Designing a minibinder against lumazine synthase

The surface that this binder covered on bacterial 6,7-dimethyl-8-ribityllumazine synthase was a largely hydrophobic patch. Helices of the enzyme presented a phenylalanine and several isoleucines, with glutamates along one edge and loops nearby. All structures and binding outcomes described here were computed, and none was measured in an assay.

The target sequence: MNVIEGIVNNPDARVAIAIARFNTFINNSLLEGARDTLKRFGGLPEEKITVVWVPGAYELPLAVKALAESKRYDAIIALGTVIRGGTPHFEYVAGECSSGLSNIAMNSNIPVAFGVLTTENIEQAIERAGTKAGNKGSEAALAALEMVSVMKAIKSEI

The starting design, a 66-residue minibinder: SNYREAYAHNPAFRDAVERIVKLFRKYGFTDEQREEVIEMYWNTYRDLFGDATLEDLRRAAEEVLR

Computed backbone of the complex, before any changes:
């Protein structure tokens, strides 16, 4: 049995973060979680991290597409928060965001980590954004880091 | 009207105030972060608050928190 596993320490990686401004309080906490994880576990210095702000979660796929097509990044992290009752057209925004990000990853062969919260209320979003219940931004950053090494290992086997 | 009237007579406004206060008691927020939480509830639910204002929400939360 041949097993390929990734690692999270990737100090030479260049990572872009696309982040929605809407629900800024939550999203800043997601950003800090992602940034902290990239630095502490990934070993990335600040100059290896690029942050792009967009108005809301609906705009994330277009920004991520541009980042992926630039070929400047080894992984992209998408951060945002979609809350039922607070985000107009909740199901549409959440679905279009998720589908768009998945399509970009598949078309570009660059890992796109999904750090977009979709919650029923504000309390759930706060819980997932930097408490003992975890931080979705940190989780997305860990996934991005591991996938950088997984993709490298797969490509070396080809 | 004033924030006490909204709290007493608007169930959605009262619910938002109580949820905000619960978060403030649960988490150690700075004053800036508390204002951001209040604004998030306002922006999310203000259509349900009738004539109440953001200042009404802020004042109601401060009073109930005490």
């Amino acid at each position: 049995m041949n097993v390929i596993e990734g690692i999270v320490n990737n100090p030479d990686a260049r990572v872009a973060i696309a982040i929605a401004r809407f629900n800024t309080f939550i999203n800043n906490s997601l950003l800090e979680g992602a940034r902290d994880t990239l630095k502490r576990f990934g070993g990335l210095p600040e100059e290896k991290i690029t942050v792009v702000w967009v108005p809301g979660a609906y705009e994330l796929p277009l920004a991520v597409k541009a980042l992926a097509e630039s070929k400047r990044y080894d992984a992209i992290i998408a951060l945002g928060t979609v809350i039922r009752g607070g985000t107009p057209h909740f199901e549409y925004v959440a679905g279009e965001c998720s589908s768009g990000l998945s399509n970009i990853a598949m078309n570009s062969n660059i890992p796109v980590a999904f750090g977009v919260l979709t919650t029923e209320n504000i309390e759930q979003a706060i819980e997932r954004a930097g408490t003992k219940a975890g931080n979705k931004g940190s989780e997305a950053a860990l996934a991005a880091l591991e996938m950088v090494s997984v993709m490298k290992a797969i490509k070396s086997e080809i | 009207s004033n924030y006490r009237e909204a709290y007493a007579h608007n169930p959605a406004f009262r619910d938002a105030v109580e949820r905000i206060v619960k978060l403030f008691r649960k988490y150690g927020f700075t004053d800036e972060q508390r204002e951001e939480v209040i604004e998030m509830y306002w922006n999310t639910y203000r259509d349900l608050f009738g004539d109440a204002t953001l200042e009404d929400l802020r004042r109601a939360a401060e009073e109930v928190l005490r």

In the starting model, binder Phe29, in a loop, joined Gln33, Glu36, Val37 and Met40 of helix 3 around target Phe25. Binder Met40, Tyr41 and Thr44 met target Ile122, while helix 2 and the following loop faced target Glu123 and Ile126. A script chose each substitution and applied it to the running best, initially the starting design. A substitution was carried forward only if it improved predicted binding.

Trial 1 tried p.Glu36Phe in helix 3, where the glutamate lay against target Phe25. Binding dropped, according to the model. The new ring also touched Phe25, so the contacts did not explain the loss.

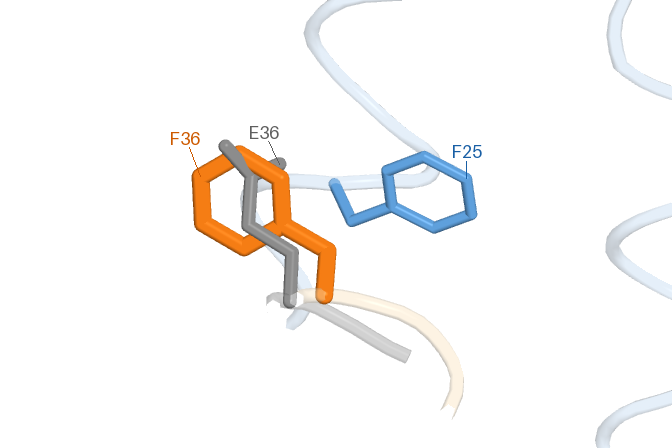
Binder p.Glu36Phe beside target Phe25, with the old side chain gray, the new one orange and the target residue blue. Throughout, dashed lines are the polar contacts of just the one model drawn; some don't hold up in repeat predictions, and the text doesn't count them.

In trial 2, p.Ser1Arg changed the binder's first residue, which had no lasting contact with the target. It left the binder about as potent in predicted binding as before. Arginine found no steady partner either, probably because this end lay away from the interface.

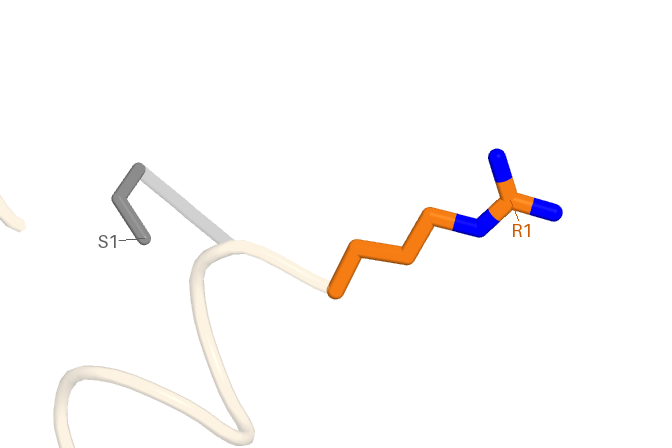
Binder p.Ser1Arg, with the old binder laid onto the new pose and no target residue near enough to draw.

Trial 3 made p.Tyr45Met in helix 3, where tyrosine grazed target Asn121 and Ile122. The variant's modelled binding underperformed the running best. Methionine kept no consistent contact, suggesting that the ring contributed something, either through its light touch or by supporting the binder's shape.

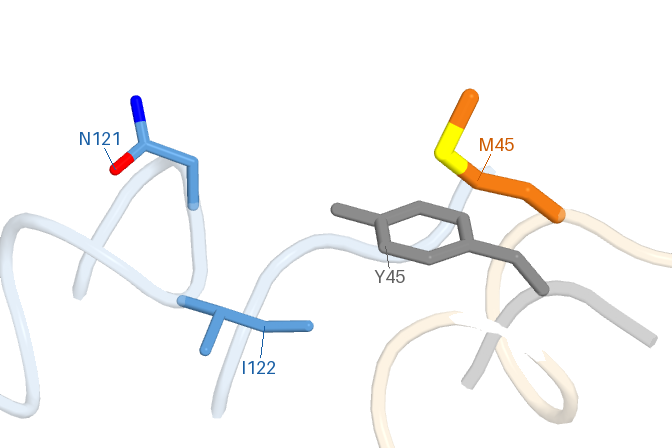
Binder p.Tyr45Met with target Asn121 and Ile122.

Trial 4 tried p.Arg19Phe in helix 2, replacing an arginine that formed a salt bridge with target Glu123. Computed binding fell. The binder could no longer be placed with confidence, plausibly because a neutral ring could not pair with the glutamate's negative charge.

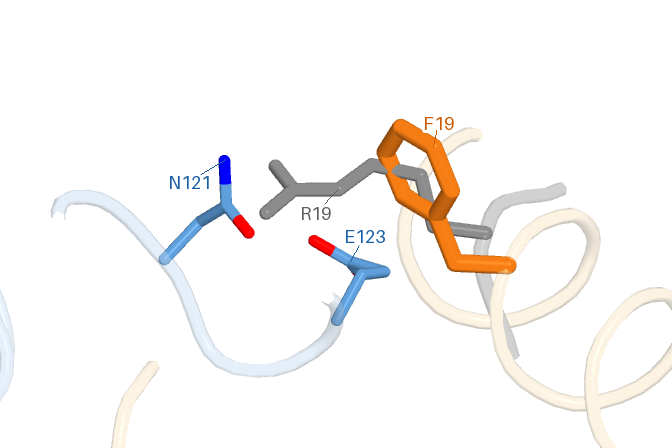
Binder p.Arg19Phe with target Asn121 and Glu123.

In trial 5, p.Arg19Tyr replaced the same partner of target Glu123. It rendered the binder less potent in predicted binding, and its position on the target was uncertain. Tyrosine can donate a hydrogen bond, but that apparently did not make up for the missing charge.

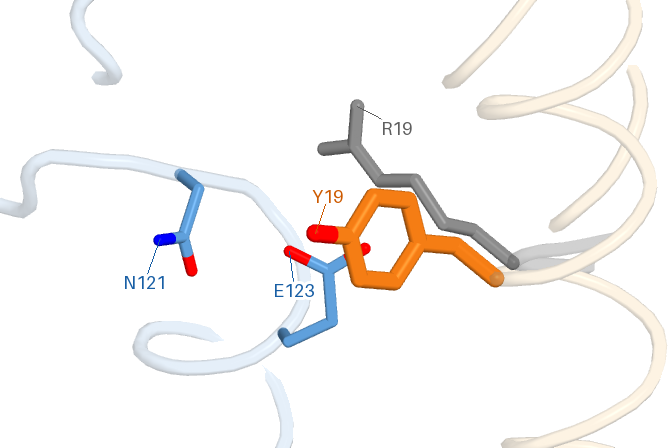
Binder p.Arg19Tyr with target Asn121 and Glu123.

Trial 6 made p.Gln33Arg in helix 3, where glutamine rested on target Phe25. The variant's expected binding roughly matched the running best. Arginine still reached Phe25, although binder Phe29 lost its contact with that ring. Both glutamine and arginine have a stalk of methylene groups, which may have served similarly here.

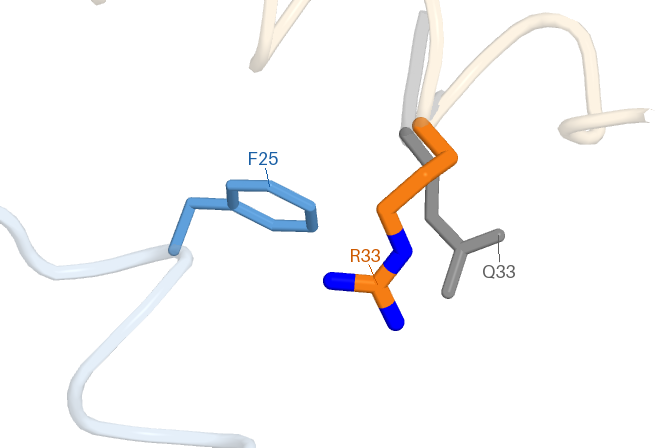
Binder p.Gln33Arg with target Phe25.

Trial 7 tried p.Arg19Trp, again at the salt bridge to target Glu123. Binding declined in the prediction, and no reliable arrangement of the complex emerged. Even the largest aromatic side chain seemed unable to stand in for a charge pair.

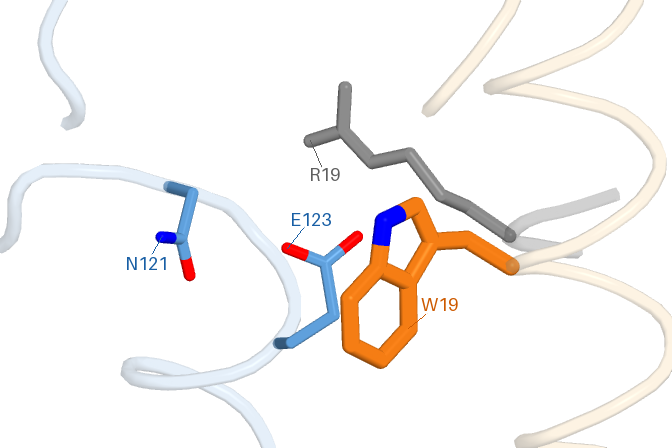
Binder p.Arg19Trp with target Asn121 and Glu123.

In trial 8, p.Leu23Phe altered a helix 2 leucine nestled against target Glu123 and Ile126. It made the design a weaker binder, by the model's estimate. The docking became uncertain, perhaps because a rigid ring did not fit the space that leucine had filled.

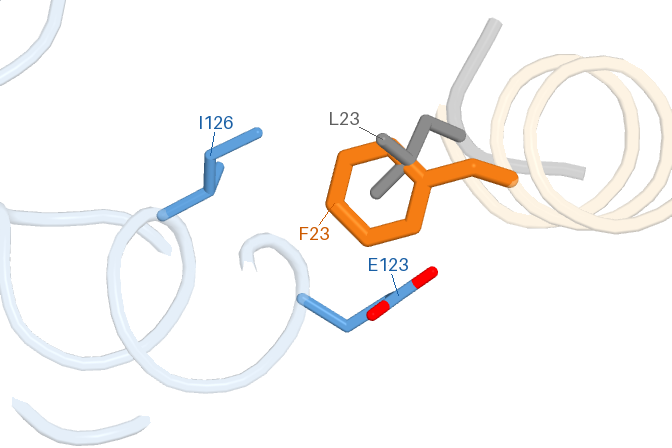
Binder p.Leu23Phe with target Glu123 and Ile126.

Trial 9 made p.Leu23Tyr at the same contact with target Glu123 and Ile126. The variant's predicted binding fell far short of the running best, with no dependable placement. Tyrosine probably combined excess bulk with a hydroxyl group that was costly to bury.

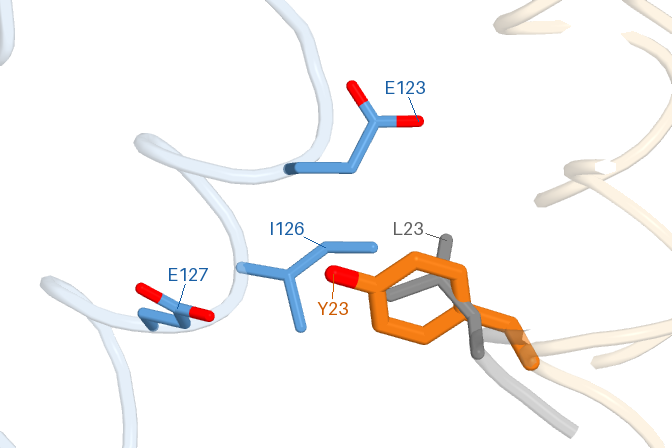
Binder p.Leu23Tyr with target Glu123, Ile126 and Glu127.

Trial 10 tried p.Val37His in helix 3, where valine sat against target Phe25. Modelled binding dropped sharply, and the binder had no well-defined position. Histidine is larger and more polar than valine, and either property could have disrupted a close hydrophobic fit.

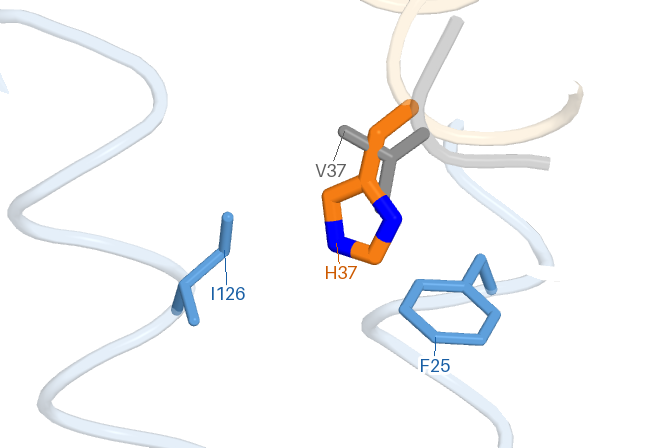
Binder p.Val37His with target Phe25 and Ile126.

In trial 11, p.Tyr41Val replaced a helix 3 tyrosine that leaned on target Ile122 and hydrogen bonded to Glu123. It lowered the binder's predicted potency and left the complex's geometry in doubt. Valine has no hydroxyl and was probably too short to span the hydrophobic and acidic parts of the site.

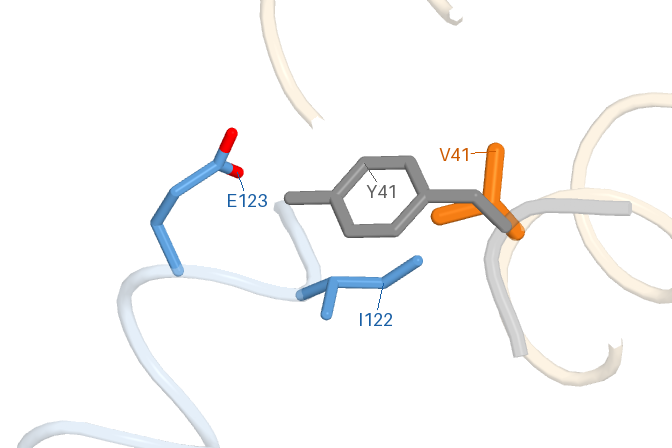
Binder p.Tyr41Val with target Ile122 and Glu123.

Trial 12 made p.Tyr27Gly in the loop after helix 2, where tyrosine covered target Ile126. The variant's computed binding trailed the running best. Glycine made no stable contact, although binder Tyr45 settled against target Ile122. Losing the ring, and perhaps loosening the loop, likely outweighed that gain.

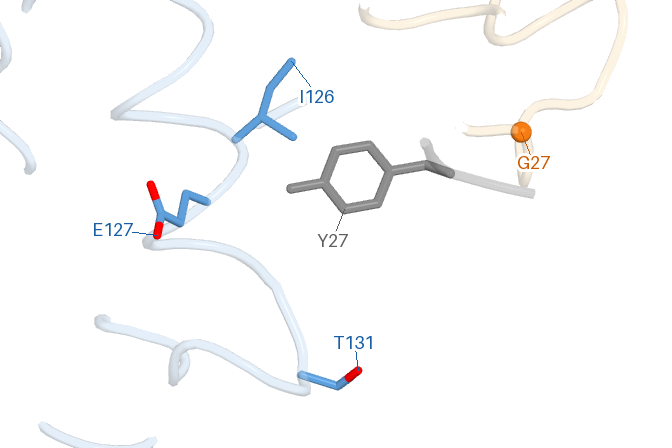
Binder p.Tyr27Gly with target Ile126, Glu127 and Thr131.

Trial 13 tried p.Glu36Ile, returning to the glutamate beside target Phe25. Binding dropped in the model. Isoleucine kept that contact and binder Lys26 gained a salt bridge to target Glu127, so the contacts offered no explanation. As phenylalanine had also fared worse, the position may have been partly exposed to water and better suited to a polar residue.

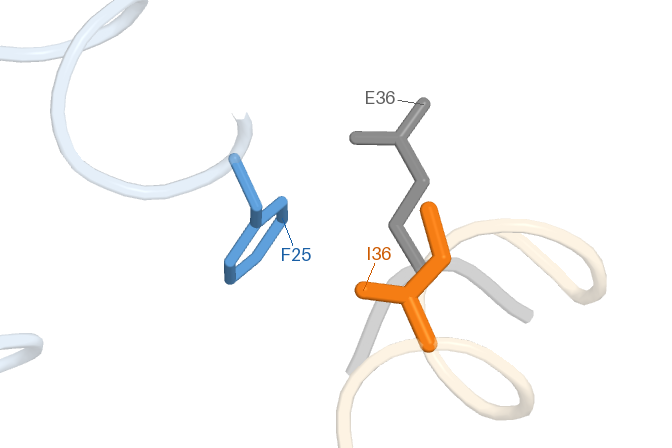
Binder p.Glu36Ile with target Phe25.

In trial 14, p.Leu23Lys exchanged the leucine touching target Glu123 and Ile126. It rendered the binder far less potent in predicted binding, and no trustworthy pose was found. Despite the nearby glutamate, a positive charge did not help. Together with the aromatic variants, this pointed to a need for a hydrophobic side chain of moderate size.

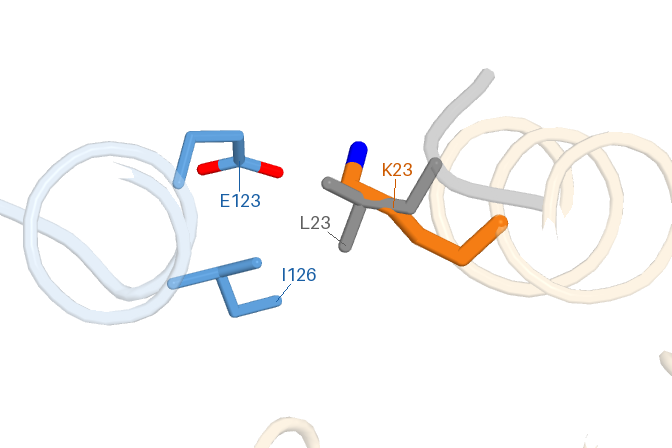
Binder p.Leu23Lys with target Glu123 and Ile126.

Trial 15 made p.Met40Arg in helix 3, where methionine contacted target Phe25, Ile26 and Ile122. The variant's expected binding greatly underperformed the running best. The model could not position it confidently, likely because arginine brought a charge into the hydrophobic middle of the interface.

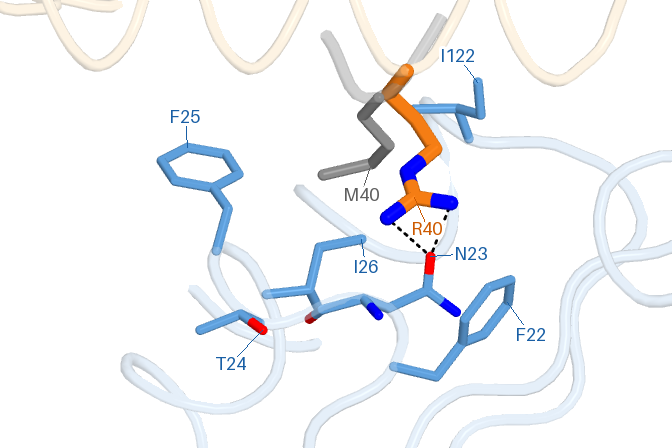
Binder p.Met40Arg with target residues including Phe25, Ile26 and Ile122.

Trial 16 tried p.Thr44Val in helix 3, where threonine touched target Ile122. Binding held about steady, according to the model. Valine kept that contact and also reached target Gly86. The two side chains have nearly the same shape, so threonine's hydroxyl had probably contributed little.

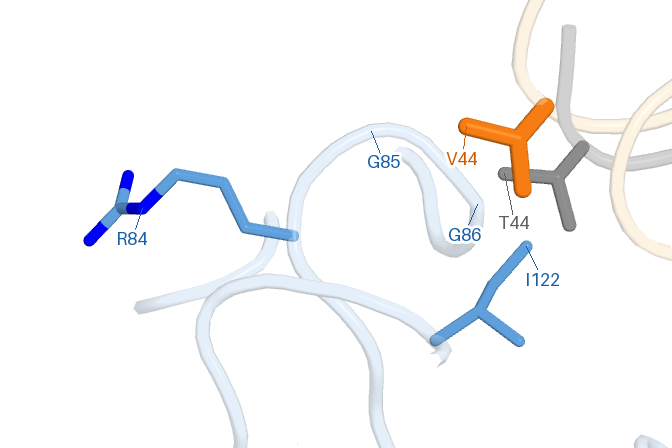
Binder p.Thr44Val with target Arg84, Gly85, Gly86 and Ile122.

In trial 17, p.Phe29Tyr changed the loop phenylalanine lying against target Phe25. It made the binder more potent in predicted binding, and the variant became the running best. Tyrosine touched the same residue, leaving the gain unexplained by contacts. Its hydroxyl may have suited a partly exposed site while the ring preserved the aromatic packing.

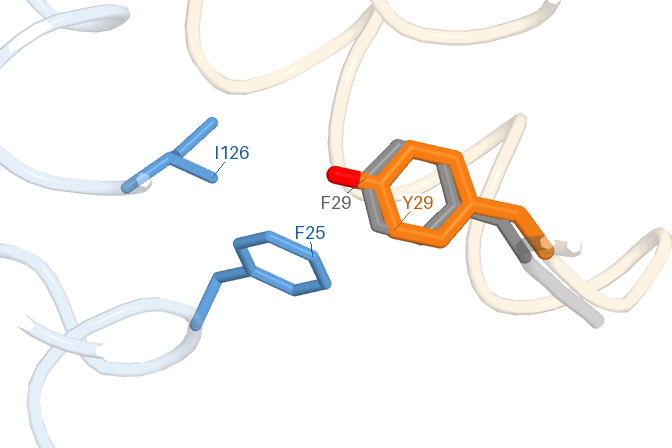
Binder p.Phe29Tyr with target Phe25 and Ile126.

Trial 18 made p.Arg19Thr in the design carrying Tyr29, where the arginine both lay against target Glu123 and formed a salt bridge with it. The variant's modelled binding underperformed the running best. Threonine still touched Glu123, but the salt bridge was gone. A small neutral residue had now fared worse just as the large ones had, supporting a role for the charge.

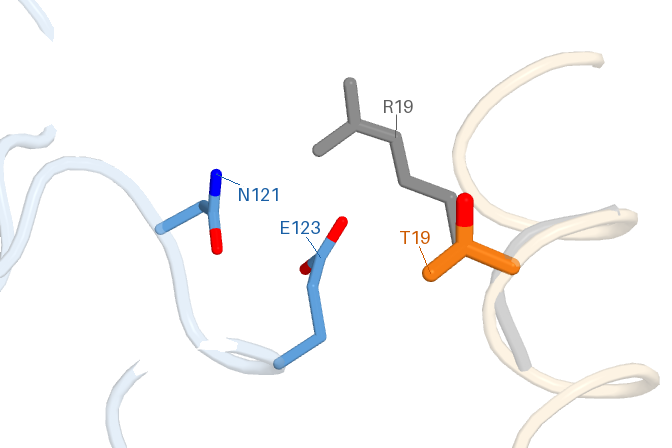
Binder p.Arg19Thr with target Asn121 and Glu123.

Trial 19 tried p.Thr44Asn, also in the Tyr29 design, at the threonine adjoining target Ile122. Predicted binding rose greatly, and the substitution was kept. Asparagine retained Ile122, reached target Phe22 and Ile83, and hydrogen bonded to target Asn23. Binder Asn43 also gained contact with target Phe22, and binder Tyr45 with target Gly86. The amide probably offered a polar group at a reach that neither threonine nor valine could provide, helping to seat this end of the helix against the target's loops.

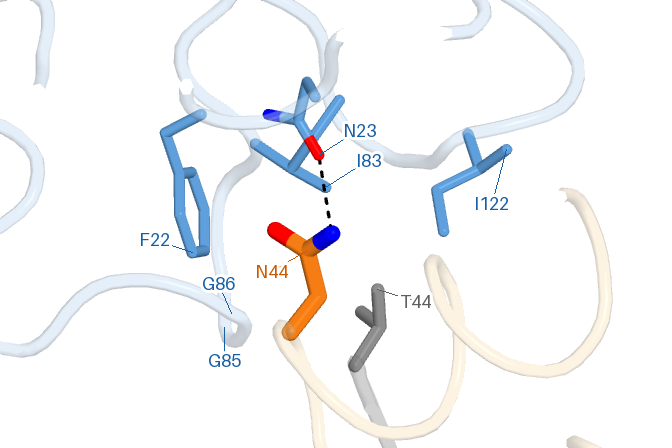
Binder p.Thr44Asn with target Phe22, Asn23, Ile83, Gly85, Gly86 and Ile122.

The best design overall carried p.Phe29Tyr and p.Thr44Asn. It was predicted to bind far better than the starting design, with a confidently modelled interface.

The final sequence: SNYREAYAHNPAFRDAVERIVKLFRKYGYTDEQREEVIEMYWNNYRDLFGDATLEDLRRAAEEVLR

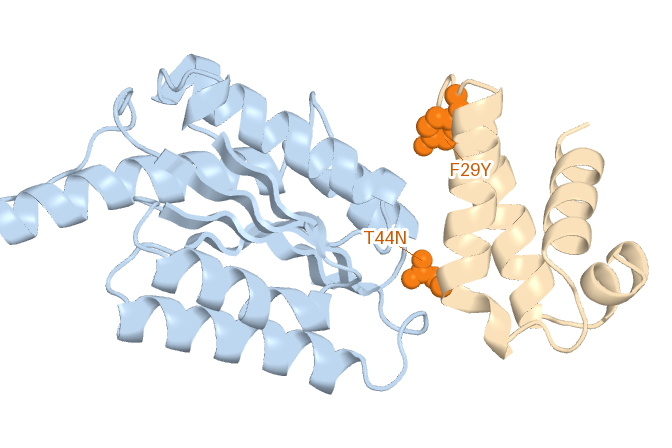
The whole final complex, with the target pale blue, the binder pale orange and the side chains that differ from the start as orange spheres.

For this target, the predictions favored a closely fitted hydrophobic center: binder Leu23 against target Ile126, binder Val37 against target Phe25, and binder Met40 among target Phe25, Ile26 and Ile122. Polar or charged replacements at these positions caused the largest predicted losses, and even a nonpolar ring at position 23 was disfavored. Around that center, the models preferred tyrosine at binder positions 27, 29, 41 and 45, though each was compared with only one alternative.

At the edges, the predictions favored polar side chains with specific partners: a positive Arg19 on the binder for target Glu123, binder Tyr41 hydrogen bonding to the same glutamate, and the amide of binder Asn44 for target Asn23. Binder position 33 accepted either glutamine or arginine. The changes to avoid, on this computed evidence, were neutralizing Arg19, making Glu36 hydrophobic, trimming the tyrosines, and pushing bulk or charge into the center.